# Tuning a nanobody against a nucleotidyl transferase domain

The target is a polymerase nucleotidyl transferase domain-containing protein from Eubacteriales: MPQTSNRVNEIVRQYLSALSQNGVPIQAAYLFGSQAKGTAGPYSDIDLIVISKAFKDMPQWRRWEILGDALAEVMEPIEVRGYTPEEIDQAQKQRAGFLYEILSGPETVEYRL

The starting nanobody is: QVQLVESGGGLVQSGDSLRLSCTASGRHVFLYILGWYRQAPGKRRELVADISFSGITNYADSVKGRFTISRDNTKDTVYLQMNSLKPEDTAVYYCNAANKFFGVDYWGKGTQVTVSS

A model of the two together, with the target as the first chain:
């Protein structure tokens, strides 16, 4: 299996810590894309999904604002999306779509604080 | 691979309570539905209860109102509180982890629960 570099792992954990310090409880996070597959080039983004109860009843643009506030602390190109645990459950039931494809991927890497 | 370690079984009297626990470890265990199945001698293994990581529960009709499943995602542990036990609850209880994405189910080794009259 491809391995995520130690640098990327450190960046992800720093980002998740920043989110937590901002009052966003982290149920889990998942790294996907080229960094997870080991195919990243020198300019590849870090692709991340964050699961938090804090996003309940929150439109995506607000989730993007909250997620973006923590990016300033990491200064790395992270492309991040936020979902609730309930949205993940629903994706499992439907067995289709973006979340299903990402979370079922063999290279996807889980993080928990 | 997911590993499941059960505890809490034993021999009790009718009307007693027991609490089973099962700790899951391995890849992506947070996403699994965790639960309990039981098998009495000569019978098919049957679902007792399960719970998703977001807290959605299912119960067999025979245990509704007596058994409660709960889950601690910080410890990846599922609990089955078994109240008002009956001799009919006598079985080996197996922890199960089901991954709806691509998973083959994972099973614990089982823990014996025996309820005497």
């Amino acid at each position: 299996m491809p391995q995520t570099s130690n640098r990327v792992n450190e960046i992800v954990r720093q980002y998740l810590s920043a989110l937590s310090q901002n009052g966003v409880p982290i149920q889990a996070a998942y790294l996907f894309g080229s960094q997870a597959k080991g195919t990243a080039g020198p300019y590849s983004d870090i692709d991340l999904i964050v699961i938090s109860k804090a996003f309940k009843d929150m439109p995506q643009w607000r989730r993007w604002e909250i997620l973006g506030d923590a990016l300033a602390e990491v200064m790395e190109p992270i492309e991040v999306r936020g979902y609730t645990p309930e949205e993940i459950d629903q994706a499992q039931k439907q067995r289709a779509g973006f979340l299903y494809e990402i979370l079922s991927g063999p290279e996807t890497v889980e993080y928990r604080l | 691979q997911v590993q499941l370690v059960e505890s809490g079984g034993g021999l009790v009297q009718s009307g007693d309570s027991l609490r089973l626990s099962c700790t899951a470890s391995g890849r992506h265990v947070f996403l699994y539905i965790l639960g309990w199945y039981r098998q009495a001698p000569g019978k098919r293994r049957e679902l007792v209860a399960d719970i998703s990581f977001s807290g959605i529960t299912n119960y067999a009709d025979s245990v509704k109102g007596r058994f409660t499943i709960s889950r601690d995602n910080t410890k990846d542990t599922v609990y089955l509180q078994m109240n008002s036990l009956k001799p009919e609850d006598t079985a080996v209880y197996y922890c199960n982890a089901a991954n709806k994405f691509f998973g083959v189910d994972y099973w614990g080794k089982g823990t014996q629960v025996t309820v005497s009259s």

Residues are numbered sequentially along each chain, not by an antibody scheme. Every structure and outcome here is a computed prediction, with no experimental measurement behind it.

The nanobody's CDR1 lies against target strand residues, including Tyr30 and Glu110, and the loop around Pro106. CDR2 meets the helical stretch from Pro85 to Asp89, while CDR3 reaches target Gln92, Tyr100, Leu103 and Ser104. Framework Asp76 forms a salt bridge with target Arg112.

All substitutions are in the nanobody. Each mutant is built on and compared with the baseline, the best design up to that point.

## The CDR3 flank and CDR1

D105E lengthens an acidic CDR3 residue that has no steady contact with the target. The substitution is predicted to strengthen binding greatly, and becomes the baseline. Glu105 makes no steady contact either, so the effect is presumably indirect. Among other shifts, binder His28 gains a hydrogen bond to target Thr108 and binder Phe30 reaches target Ile51.

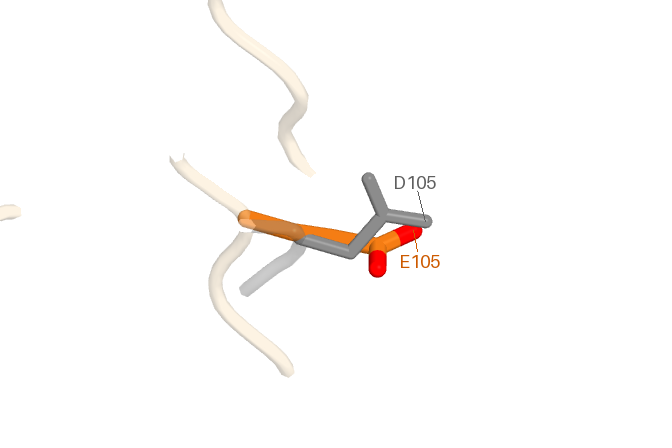
D105E, with the old side chain gray and the new one orange; target residues, blue in these close-ups, are too distant to appear. The close-ups each come from a single predicted structure, whose polar contacts are dashed; some don't hold up in repeat predictions, and the text doesn't count them.

H28S shrinks the histidine that hydrogen-bonds to target Thr108 and rests against Tyr30, Val109 and Glu110. The modelled interface deteriorates sharply, leaving no reliable pose. In this background, serine probably cannot replace the ring's combined packing and hydrogen bonding.

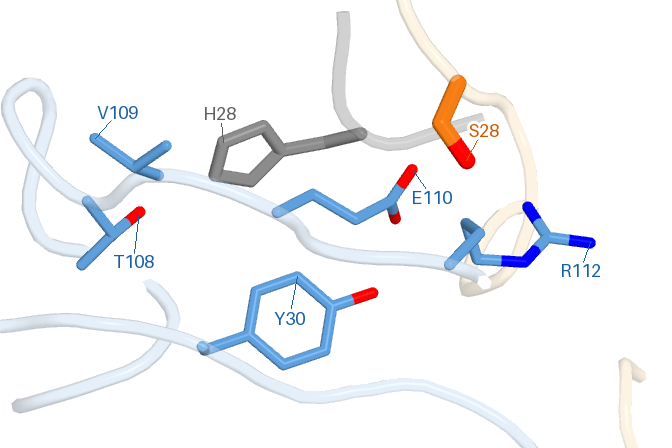
H28S laid onto the baseline pose, beside target Tyr30, Thr108, Val109 and Glu110.

L31M+I56K changes a leucine touching target Tyr30 and Leu103 and an isoleucine touching target Asp89. The pair is predicted to weaken binding. Met31 keeps the leucine's partners, but Lys56 only grazes Asp89, so the opposite charges yield no salt bridge. Either substitution could be responsible.

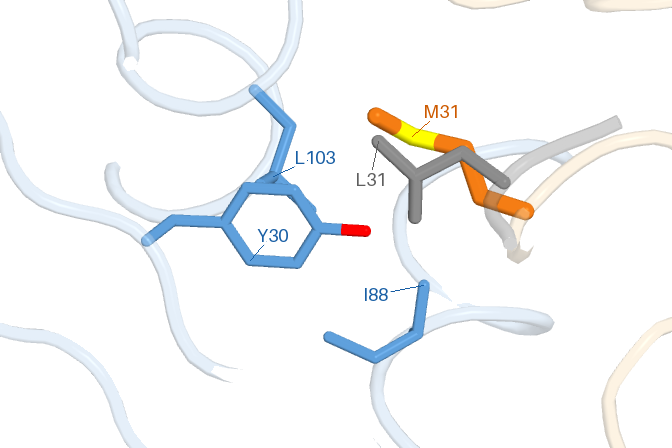
L31M with target Tyr30, Ile88 and Leu103.

L31I changes only the branching of that leucine beside target Tyr30 and Leu103. Predicted binding weakens substantially. Ile31 loses both partners and instead makes a backbone hydrogen bond to target Gln92. Branching next to the backbone probably fits this hydrophobic patch poorly.

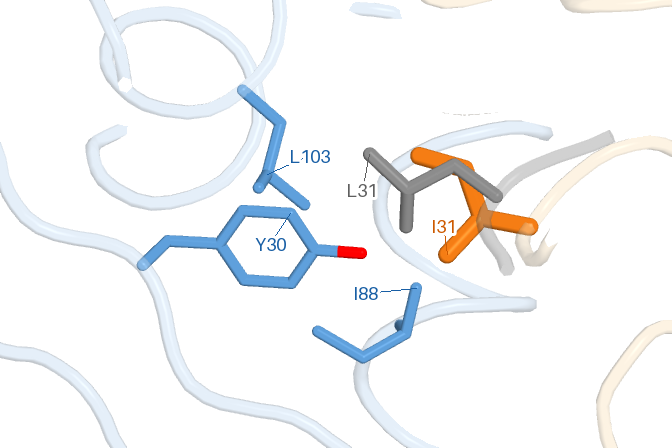
L31I with target Tyr30, Ile88 and Leu103.

## CDR2 and the Asp89 helix

L31M+F53H pairs the methionine substitution with replacement of Phe53, which lies against target Ile88, Asp89 and Gln92. The modelled interface deteriorates. Met31 again preserves its packing, and His53 hydrogen-bonds to target Asp89 and the Pro85 backbone. However, binder His28 loses contacts with target Tyr30, Thr108 and Val109, which may outweigh the new bonds.

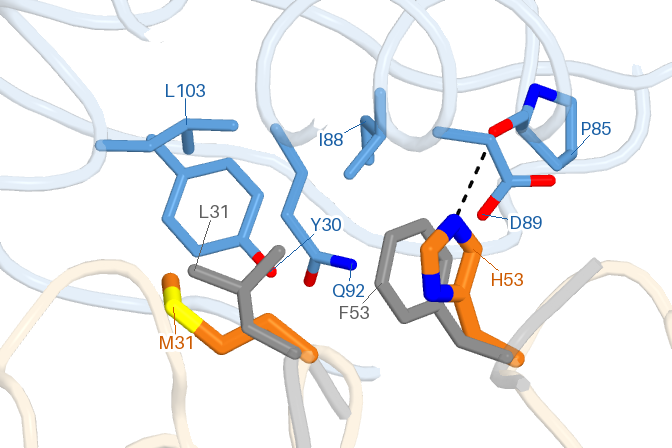
L31M+F53H among target Tyr30, Pro85, Ile88, Asp89, Gln92 and Leu103.

In S52I+F102R, the serine is hydrogen-bonded to target Asp89, and the phenylalanine covers target Ser104 and Pro106. This mutant is predicted to weaken binding. Ile52 merely touches Asp89, Arg102 keeps only Ser104, and binder Arg27 loses its backbone partners. Replacing a hydroxyl with hydrocarbon beside a carboxylate is a plausible cost, though not isolated here.

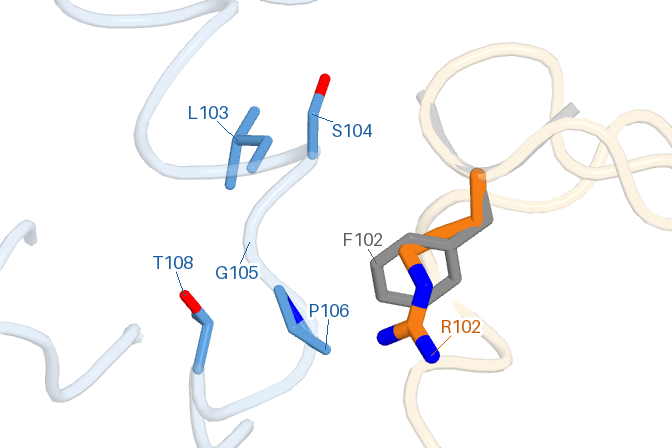
F102R beside target Ser104, Gly105 and Pro106.

V29D+F53P alters a valine that just brushes target Glu110, together with the phenylalanine on Ile88, Asp89 and Gln92. A large deterioration follows, and the model cannot place the nanobody with confidence. Asp29 may be repelled by Glu110, but the proline's share cannot be separated.

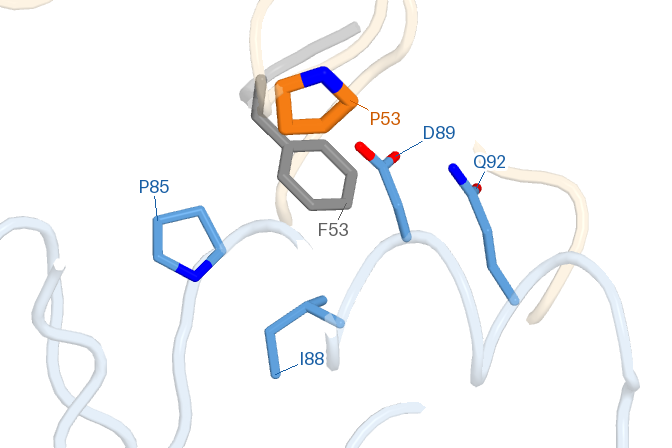
F53P laid onto the baseline pose, near target Pro85, Ile88, Asp89 and Gln92.

V29N+F53Q puts neutral amides at the same positions, by target Glu110 and the helix. Here the prediction is weaker binding. The Asn29 backbone bonds to Glu110 and Gln53 bonds to target Gln92, but position 53 no longer packs against Ile88. That lost nonpolar contact may matter more than the polar gains.

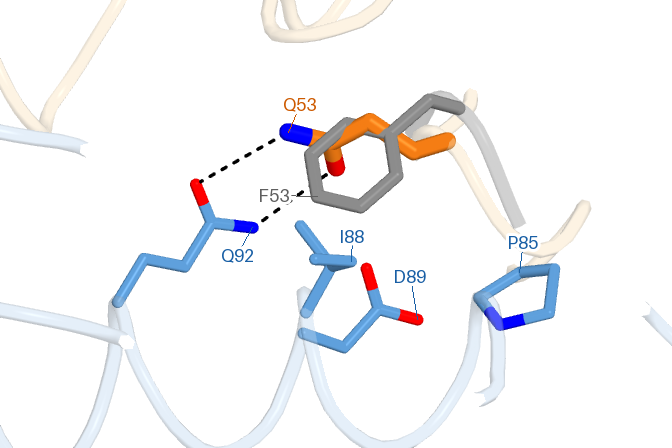
F53Q with target Pro85, Ile88, Asp89 and Gln92.

## The Phe101 pocket and the strand-side contacts

F101Y adds a hydroxyl to the CDR3 ring nestled among target Ile88, Gln92, Tyr100 and Leu103, with its backbone bonded to Ser104. This is predicted to weaken binding severely, and no dependable pose remains. The largely nonpolar pocket seems closely fitted to phenylalanine, with little room or partnership for a hydroxyl.

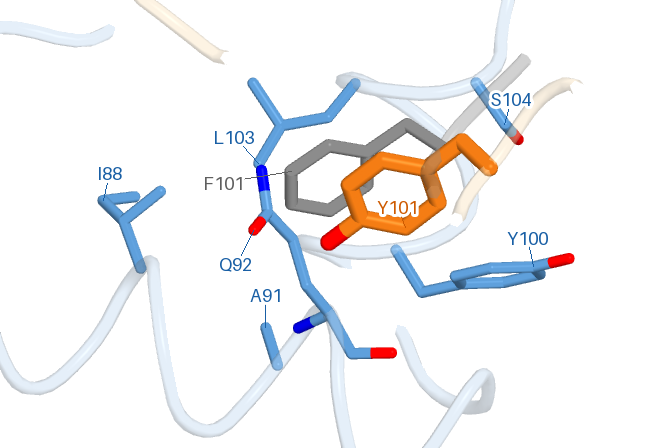
F101Y among target Ile88, Ala91, Gln92, Tyr100, Leu103 and Ser104.

R27S+L31G trims an arginine bonded to the target backbone at Pro106 and Thr108, and the leucine on Tyr30 and Leu103. The modelled interface deteriorates so much that its geometry is uncertain. Serine lacks the arginine's reach and glycine has no side chain to pack, so both could contribute.

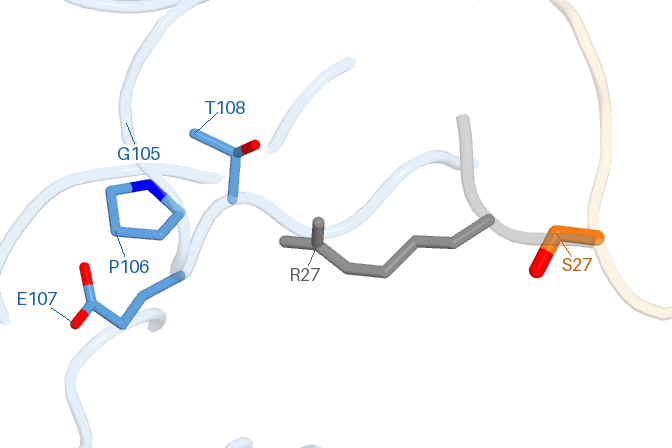
R27S laid onto the baseline pose, beside target Gly105 to Thr108.

S54R+F101L replaces the pocket phenylalanine and a serine that touches target Pro85 and Glu86 while bonding to Asp89. Predicted binding is far weaker, without a trustworthy pose. Arginine may be too bulky despite the nearby acids, and leucine may fill the pocket poorly.

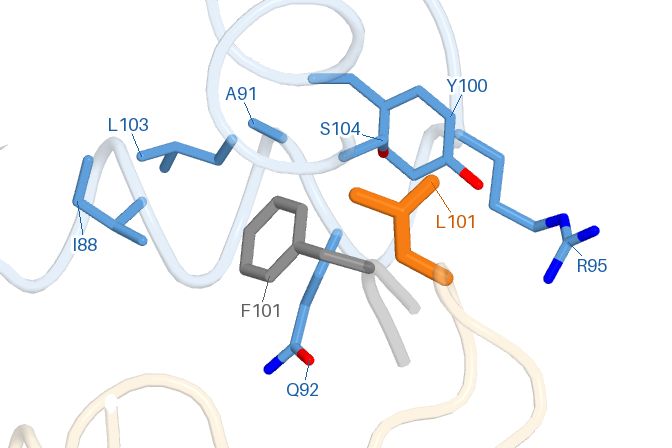
F101L laid onto the baseline pose, among target Ile88, Gln92, Tyr100 and Leu103.

R27A+F30Y changes the arginine on the target's Pro106 loop and a phenylalanine against target Gln27, Ala28, Ile51 and Arg112. Again the modelled interface deteriorates greatly, with no settled placement. Alanine cannot make the arginine's side-chain bonds, and the added hydroxyl may crowd the strands.

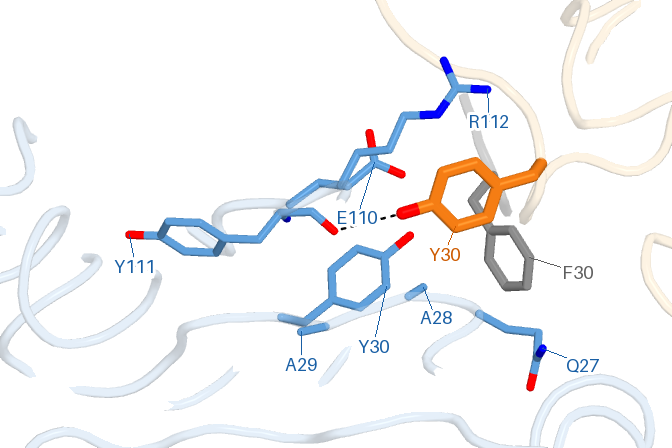
F30Y beside target Gln27, Ala28, Tyr30, Glu110 and Arg112.

R27W+F53G exchanges that loop-binding arginine for a broad ring and strips the side chain lying on target Ile88, Asp89 and Gln92. The combination is predicted to weaken binding drastically, and its pose is unreliable. Disturbing both sides of the site together may be more than this baseline tolerates.

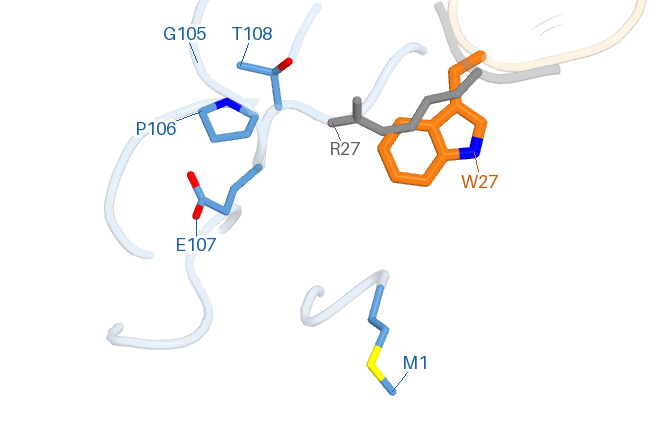
R27W laid onto the baseline pose, near target Met1 and Gly105 to Thr108.

H28M offers a flexible, nonpolar replacement for the histidine on target Tyr30, Thr108, Val109 and Glu110. The modelled interface deteriorates markedly, and no convincing pose emerges. Methionine supplies bulk but little hydrogen bonding, suggesting that size alone is insufficient here.

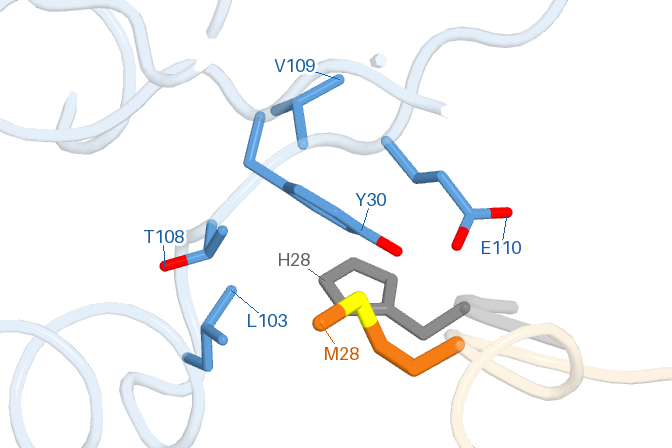
H28M with target Tyr30, Leu103, Thr108, Val109 and Glu110.

## The helix face and the Glu110 strand

F53L+F102R replaces the rings on target Ile88, Asp89 and Gln92 and on target Ser104 and Pro106. The mutant is predicted to strengthen binding and becomes the baseline. Leu53 packs against Pro85, Ile88 and Asp89, Arg102 retains both partners, and binder Ser54 adds a backbone bond to Asp89. A smaller nonpolar residue may let CDR2 settle closer, although neither substitution is tested alone.

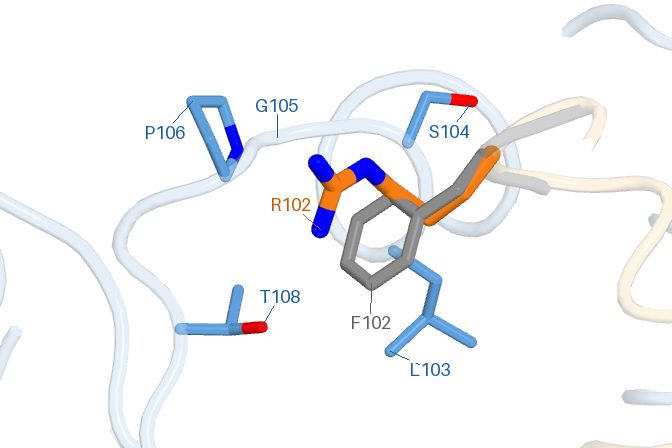
F102R with target Leu103, Ser104, Gly105, Pro106 and Thr108.

H28S+L53P changes the histidine on target Tyr30 and Thr108 to Glu110, and the leucine on Pro85, Ile88 and Asp89. The modelled interface improves, making this the baseline. Ser28 now hydrogen-bonds to target Glu110 and Arg112. Pro53 touches Ile88, as do binder Phe30 and Leu31, while binder Ile33 reaches target Gln92.

Ser28 and Pro53 each appeared earlier in mutants that fared much worse. Their value evidently depends on their surroundings, perhaps because together they let CDR1 reseat toward Ile88.

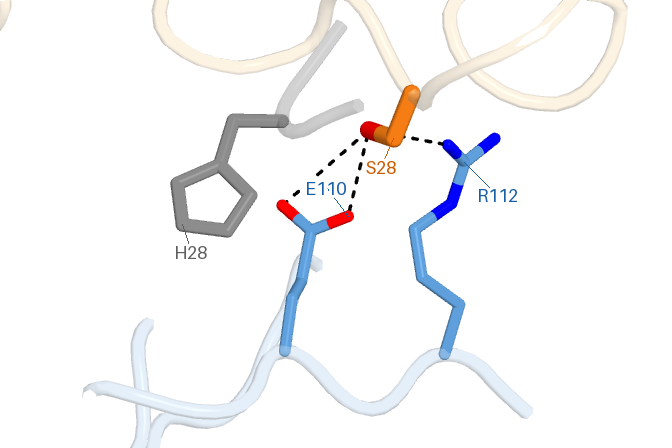
H28S beside target Glu110 and Arg112, with the previous binder laid onto the new pose.

V29I+I33D alters a valine now skimming target Arg112 and the isoleucine against target Gln92. Predicted binding is essentially unchanged, so the baseline stays. Ile29 has no lasting contact, Asp33 hydrogen-bonds to Gln92, and binder Ser28 loses its bond to Arg112. The gains and losses may simply cancel.

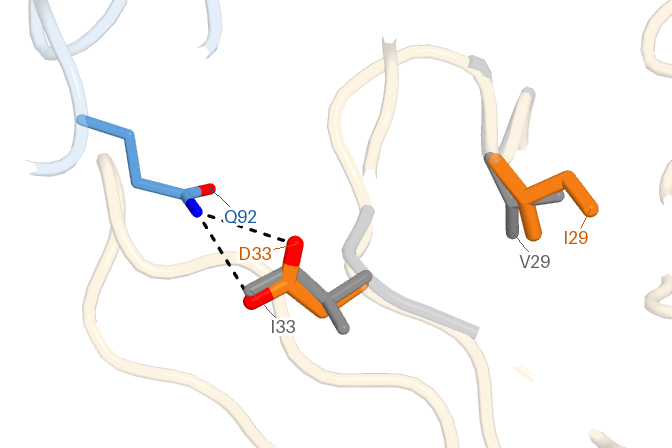
V29I+I33D with target Gln92.

F30K+S54R puts positive charges in place of the ring on target Gln27, Ala28, Ile51 and Ile88 and the serine bonded to Asp89. The modelled interface deteriorates severely, leaving the pose in doubt. Lysine probably suits that mostly nonpolar patch badly, and arginine may again crowd the helix.

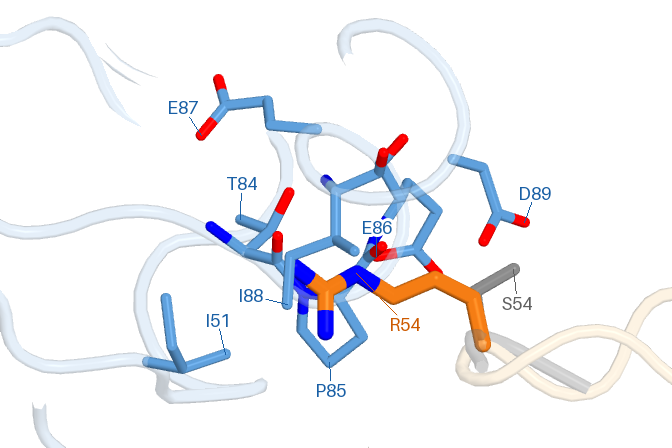
S54R laid onto the baseline pose, near target Pro85, Glu86, Ile88 and Asp89.

S28W+S52Y enlarges the serine bonded to target Glu110 and Arg112 and the one bonded to Asp89. It is predicted to weaken binding greatly. Trp28 packs against target Tyr30 and Thr108, with a backbone bond to Glu110, while Tyr52 leans on Asp89 and Lys93. The serines' side-chain bonds are gone, and binder Phe101 loses its bond to target Ser104, suggesting that the added bulk displaces the loops.

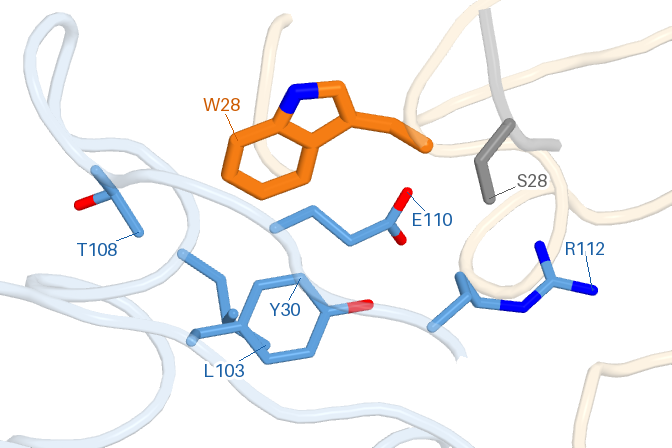
S28W among target Tyr30, Leu103, Thr108, Glu110 and Arg112.

## What the target wants

The best design carries H28S+F53P+F102R+D105E, with a confidently modelled interface and much stronger predicted binding than the start: QVQLVESGGGLVQSGDSLRLSCTASGRSVFLYILGWYRQAPGKRRELVADISPSGITNYADSVKGRFTISRDNTKDTVYLQMNSLKPEDTAVYYCNAANKFRGVEYWGKGTQVTVSS

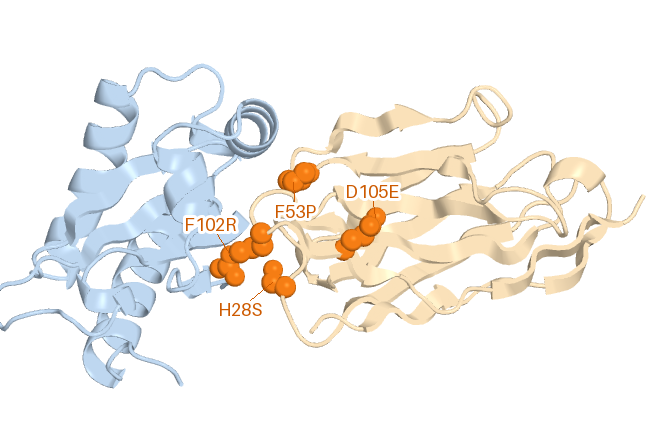
The final complex, target pale blue and nanobody pale orange, with side chains that differ from the start as orange spheres.

The predictions favor a nonpolar core of binder Phe30, Leu31 and Phe101 around target Ile88 and Leu103. Single substitutions argue most directly for keeping Leu31 and Phe101, where even isoleucine and tyrosine, respectively, are costly.

Around that core, they favor small hydroxyl side chains: binder Ser52 and Ser54 for target Asp89, and Ser28 for target Glu110 and Arg112. Ser28 is supported only alongside compact Pro53 and Arg102, which bonds to the target's Gly105 backbone; in the earlier background, histidine does far better. Framework Asp76 keeps its salt bridge to Arg112, and Glu105 gives a large predicted gain without steady contact.

The predictions discourage bulk at binder positions 52 and 54, polar replacements for Phe30, and loss of Arg27, though all were tested only in pairs and Arg27 has no steady contact in the best design. Extra hydrogen bonds or a complementary charge are not enough in these models when the surrounding fit suffers.